Target, an HNH endonuclease from Bacteria, possibly one domain of it: MAHISRVLRQQVAERACFRCEYCQSPERITSGPMPIEHIIPTAAGGSIRLDNLAYACARCNLHKAKRTHFLDPVSNRRVALFNPRIQRWSRHFAWSLDGVLITGRTRAGRATIIALNMNHPTVVMSRSFWVRLDVHPPDVA
Starting binder, a 90-residue minibinder: MEEVIKQLEKVIKMAEEKDSGVNKEIKKLFDLAREAGENSDDDEERFILFNVAFIADLLISIKNPDLRELLVEALKEYKKQLEKIEKAKQ

Structure prediction before any mutation:
């Protein structure tokens, strides 16, 4: 985002421990410095302050686009996407036993996985190598 | 993109043959993959290219034969995916 200062970008990245706050991928593995995601887009009245910003890899940022809600296919209800500023990752998601899939534990988790295409086959294949290299999955709270 | 795929082929072959010159070619692969990823506007292509660069960086320094074999296996899979993307553009 052109109007987010270097200081603010650094604060967002440091808060996220330099990992995507949606898929947990570290910036070392994916794309270097990550986009700053507006959880509520500015066009919808979202602020440019830290409480509305997330560190998000290029894939998660792109697939989220300007959405804040998505259909949960299990309940067939439109629900708010996971919000890393107010929700704990481990409450809504878990890694599969083999570490390659993100599974949804809640309506928000399931909706977010689909909306952000978090288990795209190419990403799942990459995670399988990351697990065998012993650099994945991360410890999550 | 064609340049990255050709360099992947070269690195994979040299690594399997245990060619002593492979590290020079791995460094070229790293640079090519990063540059291509930075210049690509395709989400999937960028993801694969940055992972190629990541694997190349590991392969430069890792000596363990089993880990090197795993890294080469990863490069083969990424090459296959890049070829699939290029074919779909035709």
């Amino acid at each position: 985002m052109a109007h987010i200062s270097r200081v603010l970008r650094q604060q967002v990245a440091e808060r996220a421990c330099f990992r995507c706050e949606y898929c947990q991928s570290p910036e070392r593995i994916t794309s270097g410095p990550m986009p700053i995601e507006h959880i509520i887009p500015t066009a919808a009245g979202g602020s440019i302050r830290l409480d509305n910003l997330a560190y998000a890899c290029a894939r998660c940022n792109l697939h989220k686009a300007k959405r804040t809600h998505f259909l949960d296919p299990v309940s067939n209800r439109r629900v708010a996407l996971f919000n890393p500023r107010i929700q704990r990752w481990s409450r809504h998601f878990a890694w599969s036993l083999d570490g390659v899939l993100i599974t949804g534990r809640t309506r928000a988790g399931r909706a977010t996985i689909i909306a952000l295409n978090m288990n795209h086959p190419t990403v799942v294949m990459s995670r399988s190598f990351w697990v065998r290299l012993d650099v994945h999955p991360p410890d999550v709270a | 993109m064609e340049e990255v795929i050709k360099q992947l082929e070269k690195v994979i072959k040299m690594a399997e043959e245990k060619d002593s010159g492979v590290n020079k070619e791995i460094k070229k692969l790293f640079d090519l993959a990063r540059e291509a990823g930075e210049n690509s506007d395709d989400d999937e292509e960028r993801f694969i290219l940055f992972n190629v660069a990541f694997i190349a960086d590991l392969l430069i320094s890792i000596k363990n034969p089993d880990l090197r074999e795993l890294l080469v296996e990863a490069l083969k899979e990424y090459k296959k995916q890049l070829e699939k993307i290029e074919k779909a553009k035709q």

HNH endonucleases are enzymes that cut DNA. The surface in play here was a mix of greasy and positively charged residues. Helices supplied Arg28, Ile29, Ala58, Arg59, Leu62, His63, Thr122, Val123, Met125, Ser126, Phe129, Trp130, Arg132 and Leu133, while loops supplied Thr30, Ser31, Asn117 and His120.

The binder met this surface with two helices. Helix 3 ran past Arg59, Trp130 and the Ile29 to Ser31 stretch, and helix 4 lay along Met125, Phe129, Arg132 and Leu133. Every structure and outcome that follows was computed, not measured: these are plausible predictions that no experiment has checked.

## Candidate 1: Leu70Gln

Leu70, on binder helix 4, rested against the target's Phe129, Arg132 and Leu133. What would a longer, polar side chain do there? Predicted affinity decreased sharply, and the starting design stayed the best design so far. Gln70 kept only a slight touch on Arg132. Elsewhere, binder Glu73 lost Phe129 and its salt bridge with Arg132, and Asp43 lost its salt bridge with Arg59. The likely reason is that a polar amide was a poor substitute for a greasy side chain beside Phe129 and Leu133.

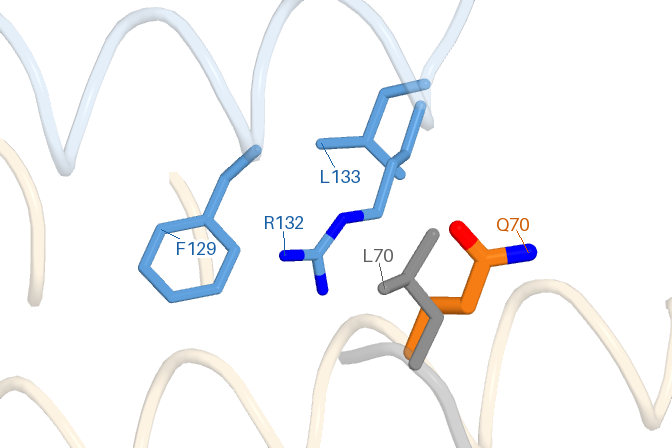
Leu70Gln, with the old side chain in gray, the new one in orange, and target residues Phe129, Arg132 and Leu133 in blue. The close-ups each come from a single predicted structure, whose polar contacts are dashed; the discussion ignores those that don't recur across predictions.

## Candidate 2: Glu44Asp + Phe50Tyr

Both swaps were on helix 3. Glu44 touched the target's His120 and hydrogen-bonded to Thr122; Phe50 lay against Thr30 and Ser31. The calculation saw next to no difference, so the starting design was kept. Asp44 formed a salt bridge with Arg59 in place of the old contacts, and Tyr50 stayed against Thr30 and Ser31. Both new residues resembled the old ones, one in charge and the other in its aromatic ring, which probably explains the level result.

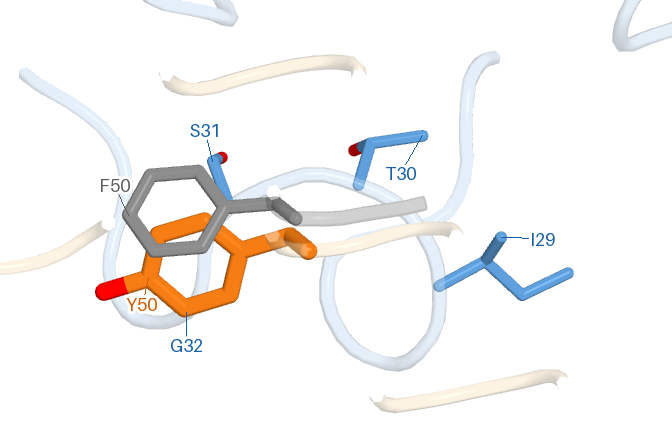
Phe50Tyr beside target residues Ile29, Thr30, Ser31 and Gly32.

## Candidate 3: Phe47Asn + Glu73Leu

Phe47, in helix 3, reached five target residues: Arg59, Thr122, Val123, Ser126 and Trp130. Glu73, in helix 4, touched Phe129 and formed a salt bridge with Arg132. This pair was strongly disfavored by the calculation, and the starting design remained the one to beat. The model could not place the variant reliably, so no new contacts can be read. One swap removed a large aromatic side chain and the other a charge that paired with Arg132. Either could have hurt, and the result doesn't separate them.

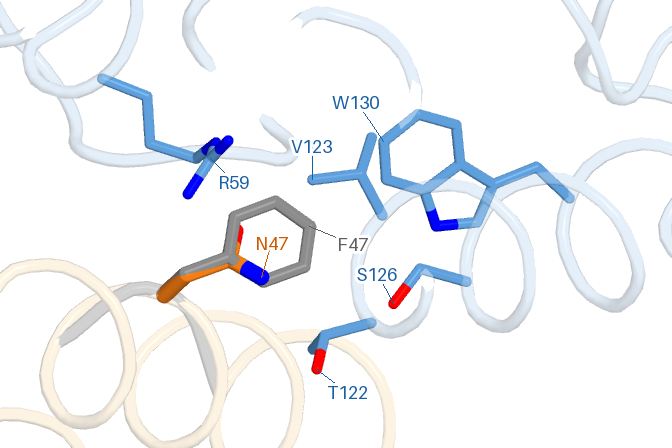
Phe47Asn, laid onto the earlier design's pose, near target residues Arg59, Thr122, Val123, Ser126 and Trp130.

## Candidate 4: Glu77Tyr + Tyr78Leu

These neighbors sat on helix 4. Glu77 lay against the target's Met125 and Phe129, while Tyr78 touched Met125 and hydrogen-bonded to Ser126. With both swapped, predicted affinity fell a long way, and the starting design stood. Again the model offered no trustworthy placement. Leu78 could not make a side-chain hydrogen bond to Ser126, which may be part of the reason, but the share owed to Tyr77 is unknown.

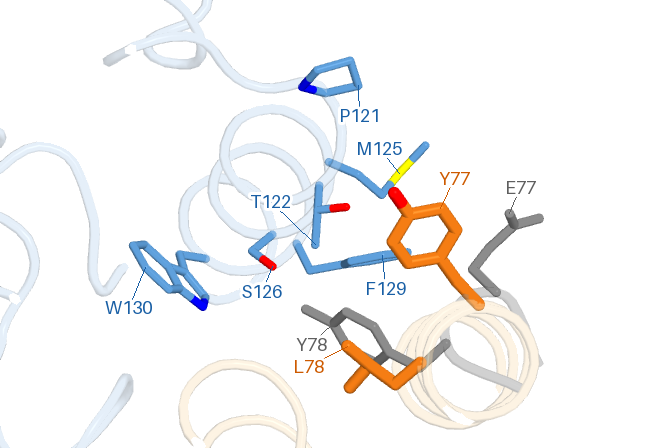
Glu77Tyr and Tyr78Leu near target residues Met125, Ser126, Phe129 and Trp130.

## Candidate 5: Asp57Gln + Tyr78Arg

Asp57, on helix 3, had no lasting contact with the target. Tyr78 was back in its original role, against Met125 and bonded to Ser126. The double swap was heavily disfavored by the calculation, leaving the starting design in place. No dependable pose came with it. Losing the tyrosine ring beside Met125 is the likelier cause, since Asp57 touched nothing on the target, though the two swaps were never tested apart.

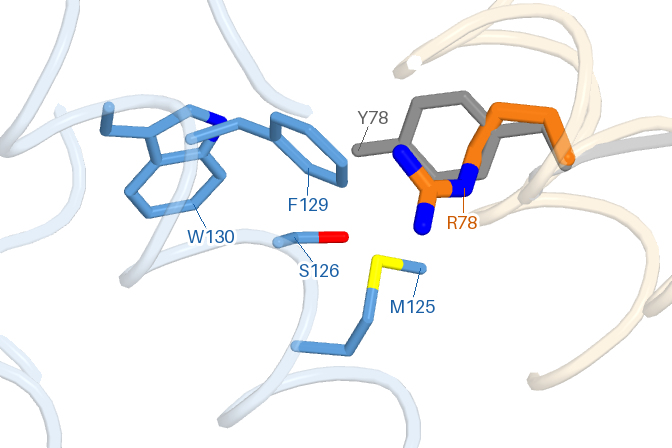
Tyr78Arg, laid onto the earlier design's pose, near target residues Met125, Ser126, Phe129 and Trp130.

## Candidate 6: Phe54Ser + Leu70Asp

Phe54, on helix 3, covered the target's Ile29. Leu70, on helix 4, lay against Phe129, Arg132 and Leu133. Predicted affinity dropped steeply, and the starting design held its place. The new contacts could not be resolved. Two greasy side chains had given way to small polar or charged ones, which probably cost contact with the target's own greasy residues, but the blame can't be divided.

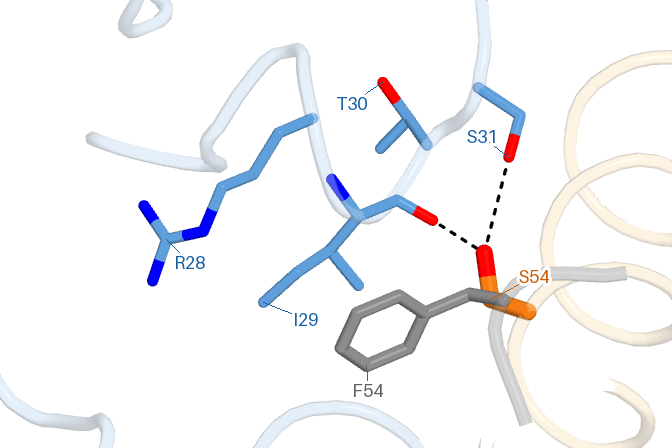
Phe54Ser near target residues Arg28, Ile29, Thr30 and Ser31.

## Candidate 7: Asp43Ile

Asp43, on helix 3, touched Arg59 and Leu62, with a salt bridge to Arg59 and a hydrogen bond to His63. Would giving those up for a greasy side chain pay? Predicted affinity increased, and this became the best design so far. Ile43 lay against Ala58, Arg59 and Leu62. Binder Glu44 now formed a salt bridge with Arg59, while losing its hydrogen bond to Thr122. Isoleucine probably suited the greasy Ala58 and Leu62, with Glu44 still answering the charge on Arg59.

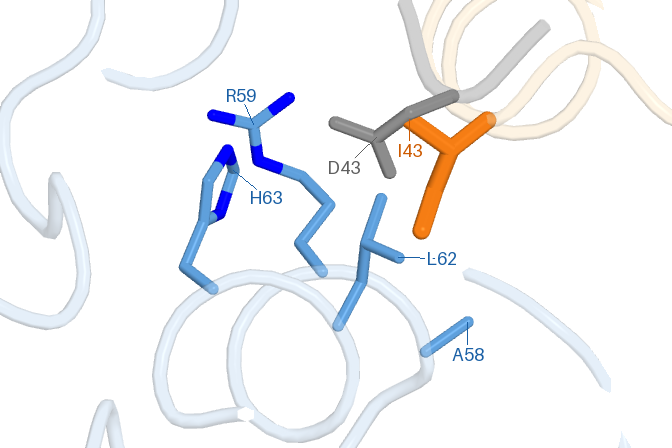
Asp43Ile near target residues Ala58, Arg59, Leu62 and His63.

## Candidate 8: Arg46Lys + Asn51Asp

Now working from the Ile43 design, both swaps fell on helix 3. Arg46 only grazed the target's Ser31; Asn51 hydrogen-bonded to Trp130. The pair was strongly disfavored by the calculation, so the Ile43 design was retained. The model gave no firm placement for either new residue. Arg46Lys preserved the positive charge, whereas Asn51Asp introduced a negative one, making the latter the likelier culprit, though this pairing alone can't show it.

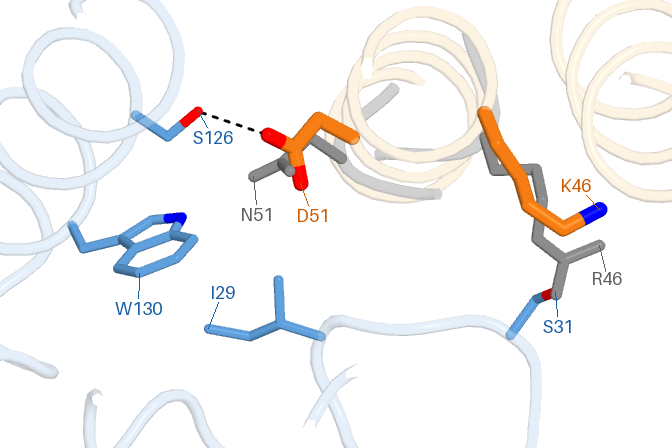
Asn51Asp and Arg46Lys near target residues Ile29, Ser31, Ser126 and Trp130.

## Candidate 9: Asn51Asp

Here Asn51Asp was tried alone on the Ile43 design, with the same hydrogen bond to Trp130 at stake. Predicted affinity again decreased by a large margin, and the Ile43 design carried on. The pose was once more too uncertain to read. This swap was therefore enough for a large predicted loss by itself, probably because a charged carboxylate replaced a neutral amide beside Trp130.

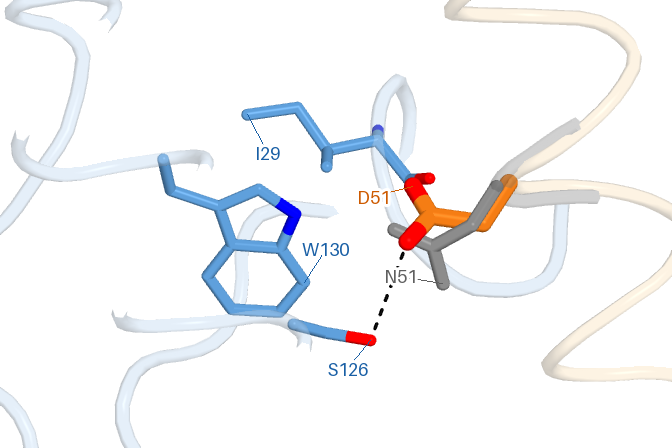
Asn51Asp near target residues Ile29, Ser126 and Trp130.

## Candidate 10: Ala74Gly

Ala74, on helix 4, sat against the target's Phe129. Glycine removes just its methyl group. Predicted affinity decreased, plainly though not drastically, and the Ile43 design stayed in front. Gly74 made only faint contact with Phe129, and neighboring Glu73 lost its own contact with that ring. The missing methyl probably left Phe129 less well covered; glycine also tends to loosen helices.

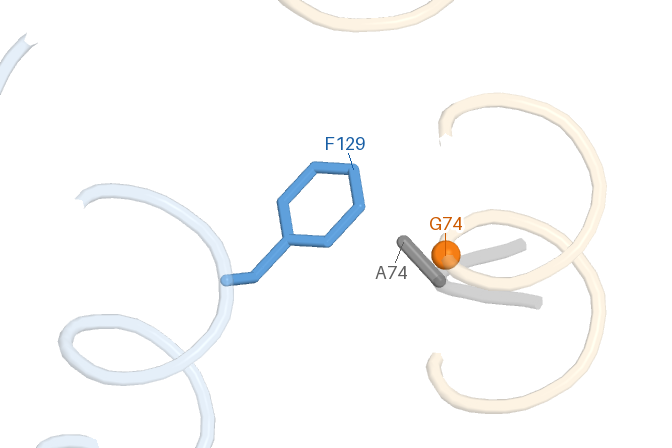
Ala74Gly near target residue Phe129.

## Candidate 11: Phe50Gln + Asn51Gln

Phe50 touched Thr30 and Ser31, and Asn51 hydrogen-bonded to Trp130. Both became glutamine. The calculation favored the change, and this replaced the Ile43 design as the best so far, with Ile43 still in it. Gln50 kept Thr30 but not Ser31. Gln51 kept its hydrogen bond to Trp130, lay against that ring, and added a hydrogen bond to the backbone of Ile29. The longer amide at 51 probably helped by reaching more of the target, but the swaps were not tested separately.

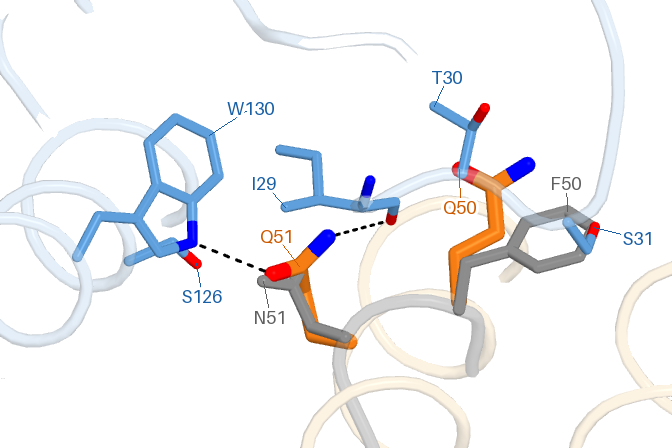
Asn51Gln and Phe50Gln near target residues Ile29, Thr30, Ser31, Ser126 and Trp130.

## Candidate 12: Glu73Asp + Ala74Arg

On helix 4 of the new best design, Glu73 touched Phe129 and paired with Arg132, and Ala74 lay against Phe129. Predicted affinity fell sharply, so the design with Gln50 and Gln51 was kept. Asp73 held no lasting target contact. Arg74 still met Phe129 but came near Arg132, positive beside positive. Several contacts shifted: Phe54, Ile55 and Leu71 gained some, while Glu44, Phe47 and Ile48 lost some. Charge repulsion and the lost salt bridge both probably contributed, in unknown proportion.

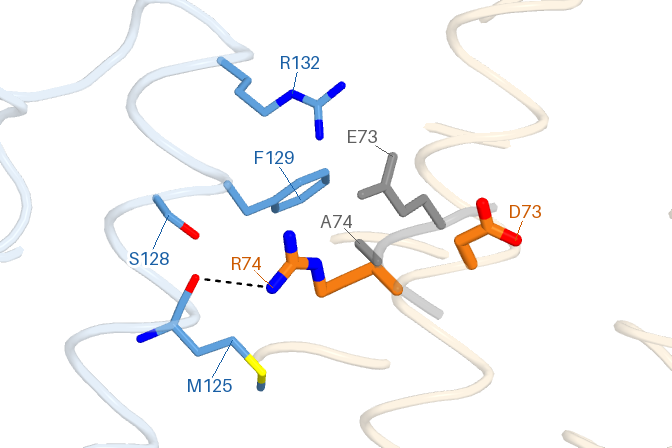
Ala74Arg and Glu73Asp near target residues Met125, Ser128, Phe129 and Arg132.

## Candidate 13: Leu32Met + Arg46Lys

Leu32, on helix 2, and Arg46, on helix 3, had no lasting contact with the target in this design. Predicted affinity was essentially unchanged, and the best design so far was not replaced. Met32 and Lys46 made no lasting contact either. Similar residues away from the interface had little to alter.

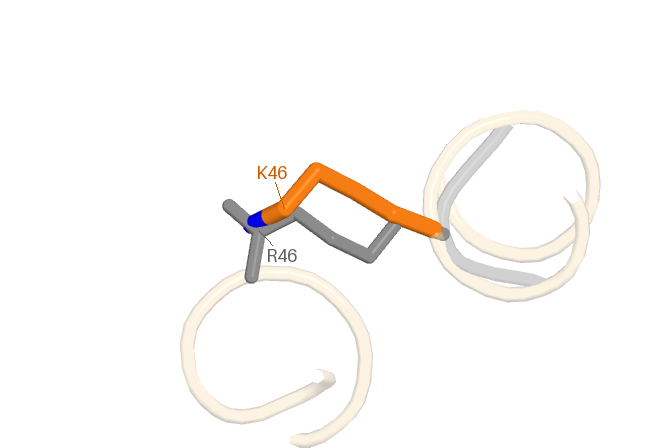
Arg46Lys, with no target residue close enough to be drawn.

## Candidate 14: Leu70Thr

Leu70 again lay against Phe129, Arg132 and Leu133, and this time a smaller side chain took its place. The calculation scarcely distinguished the two, so the leucine version was kept. Thr70 still touched Arg132 and Leu133 but lost Phe129. Threonine's methyl group may have preserved enough greasy contact.

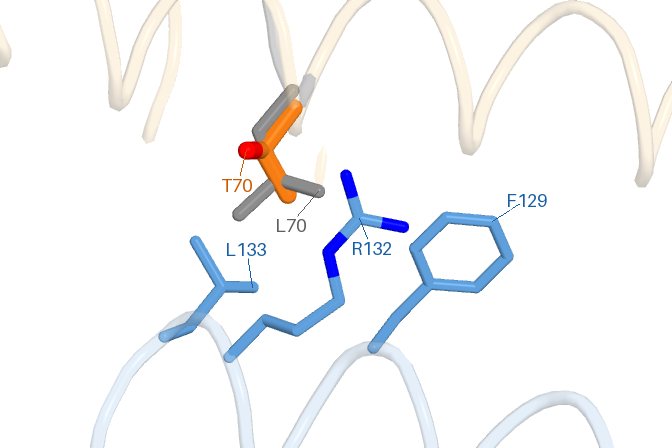
Leu70Thr near target residues Phe129, Arg132 and Leu133.

## Candidate 15: Glu44Asp + Leu70Thr

Glu44 now formed a salt bridge with Arg59 and touched His120; Leu70 was as before. Together the swaps left predicted affinity about where it was, and the best design so far stayed put. Asp44 kept the salt bridge but lost His120, while Thr70 kept Arg132 and Leu133. Retaining the negative charge near Arg59 probably softened the change at 44.

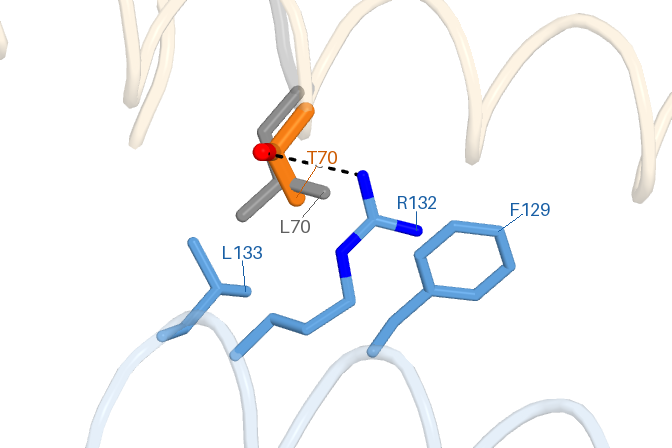
Leu70Thr, here paired with Glu44Asp, near target residues Phe129, Arg132 and Leu133.

## Candidate 16: Gln81Met

Gln81, on helix 4, only brushed the target's Thr122 and Met125. Methionine offered a greasier side chain of similar length. The calculation put it level with the best design so far, which was kept. Met81 made fuller contact with both residues, yet no predicted gain followed, and the contacts don't explain why.

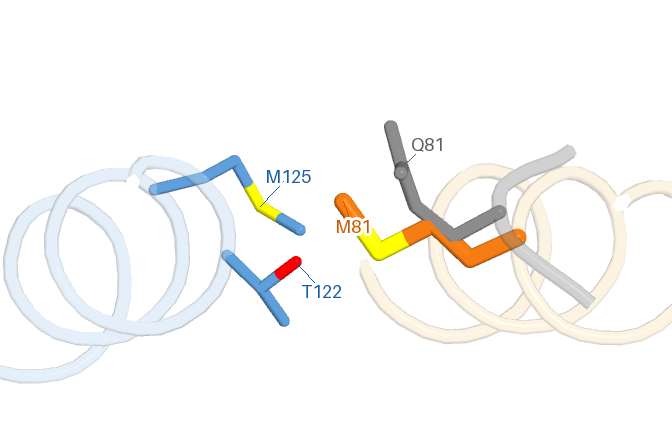
Gln81Met near target residues Thr122 and Met125.

## Where the design ended

The overall best was the candidate 11 design, carrying Asp43Ile, Phe50Gln and Asn51Gln. Its predicted affinity was far higher than the starting binder's.

Final binder: MEEVIKQLEKVIKMAEEKDSGVNKEIKKLFDLAREAGENSDDIEERFILQQVAFIADLLISIKNPDLRELLVEALKEYKKQLEKIEKAKQ

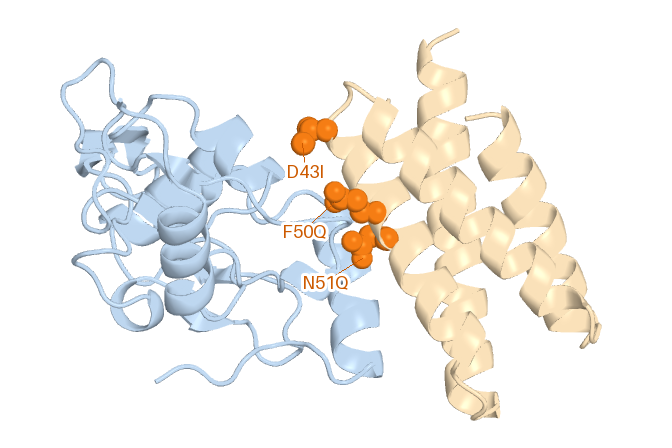
The whole final complex, target in pale blue and binder in pale orange, with the swapped side chains Ile43, Gln50 and Gln51 as orange spheres.

## What this target wants from a binder

On helix 3, the predictions favor a greasy side chain at 43, against Ala58 and Leu62, and an acid at 44 to pair with Arg59. Position 51 wants a neutral amide by Trp130: glutamine came with a gain, though alongside Phe50Gln, while aspartate alone was costly. Position 50 seems tolerant, as both tyrosine and glutamine appeared in designs that held or gained. Large aromatics at 47 and 54 look worth keeping, but each was tested only alongside another swap.

On helix 4, position 70 needs some greasy surface: leucine and threonine served about equally, and glutamine did badly. Alanine at 74 suits Phe129 better than glycine. Glutamate at 73, facing Arg132, and tyrosine at 78, by Met125 and Ser126, also look valuable, with the same caution about paired swaps.

What the predictions advise against is a negative charge beside Trp130, polar replacements where the target is greasy, and probably extra positive charge near Arg132.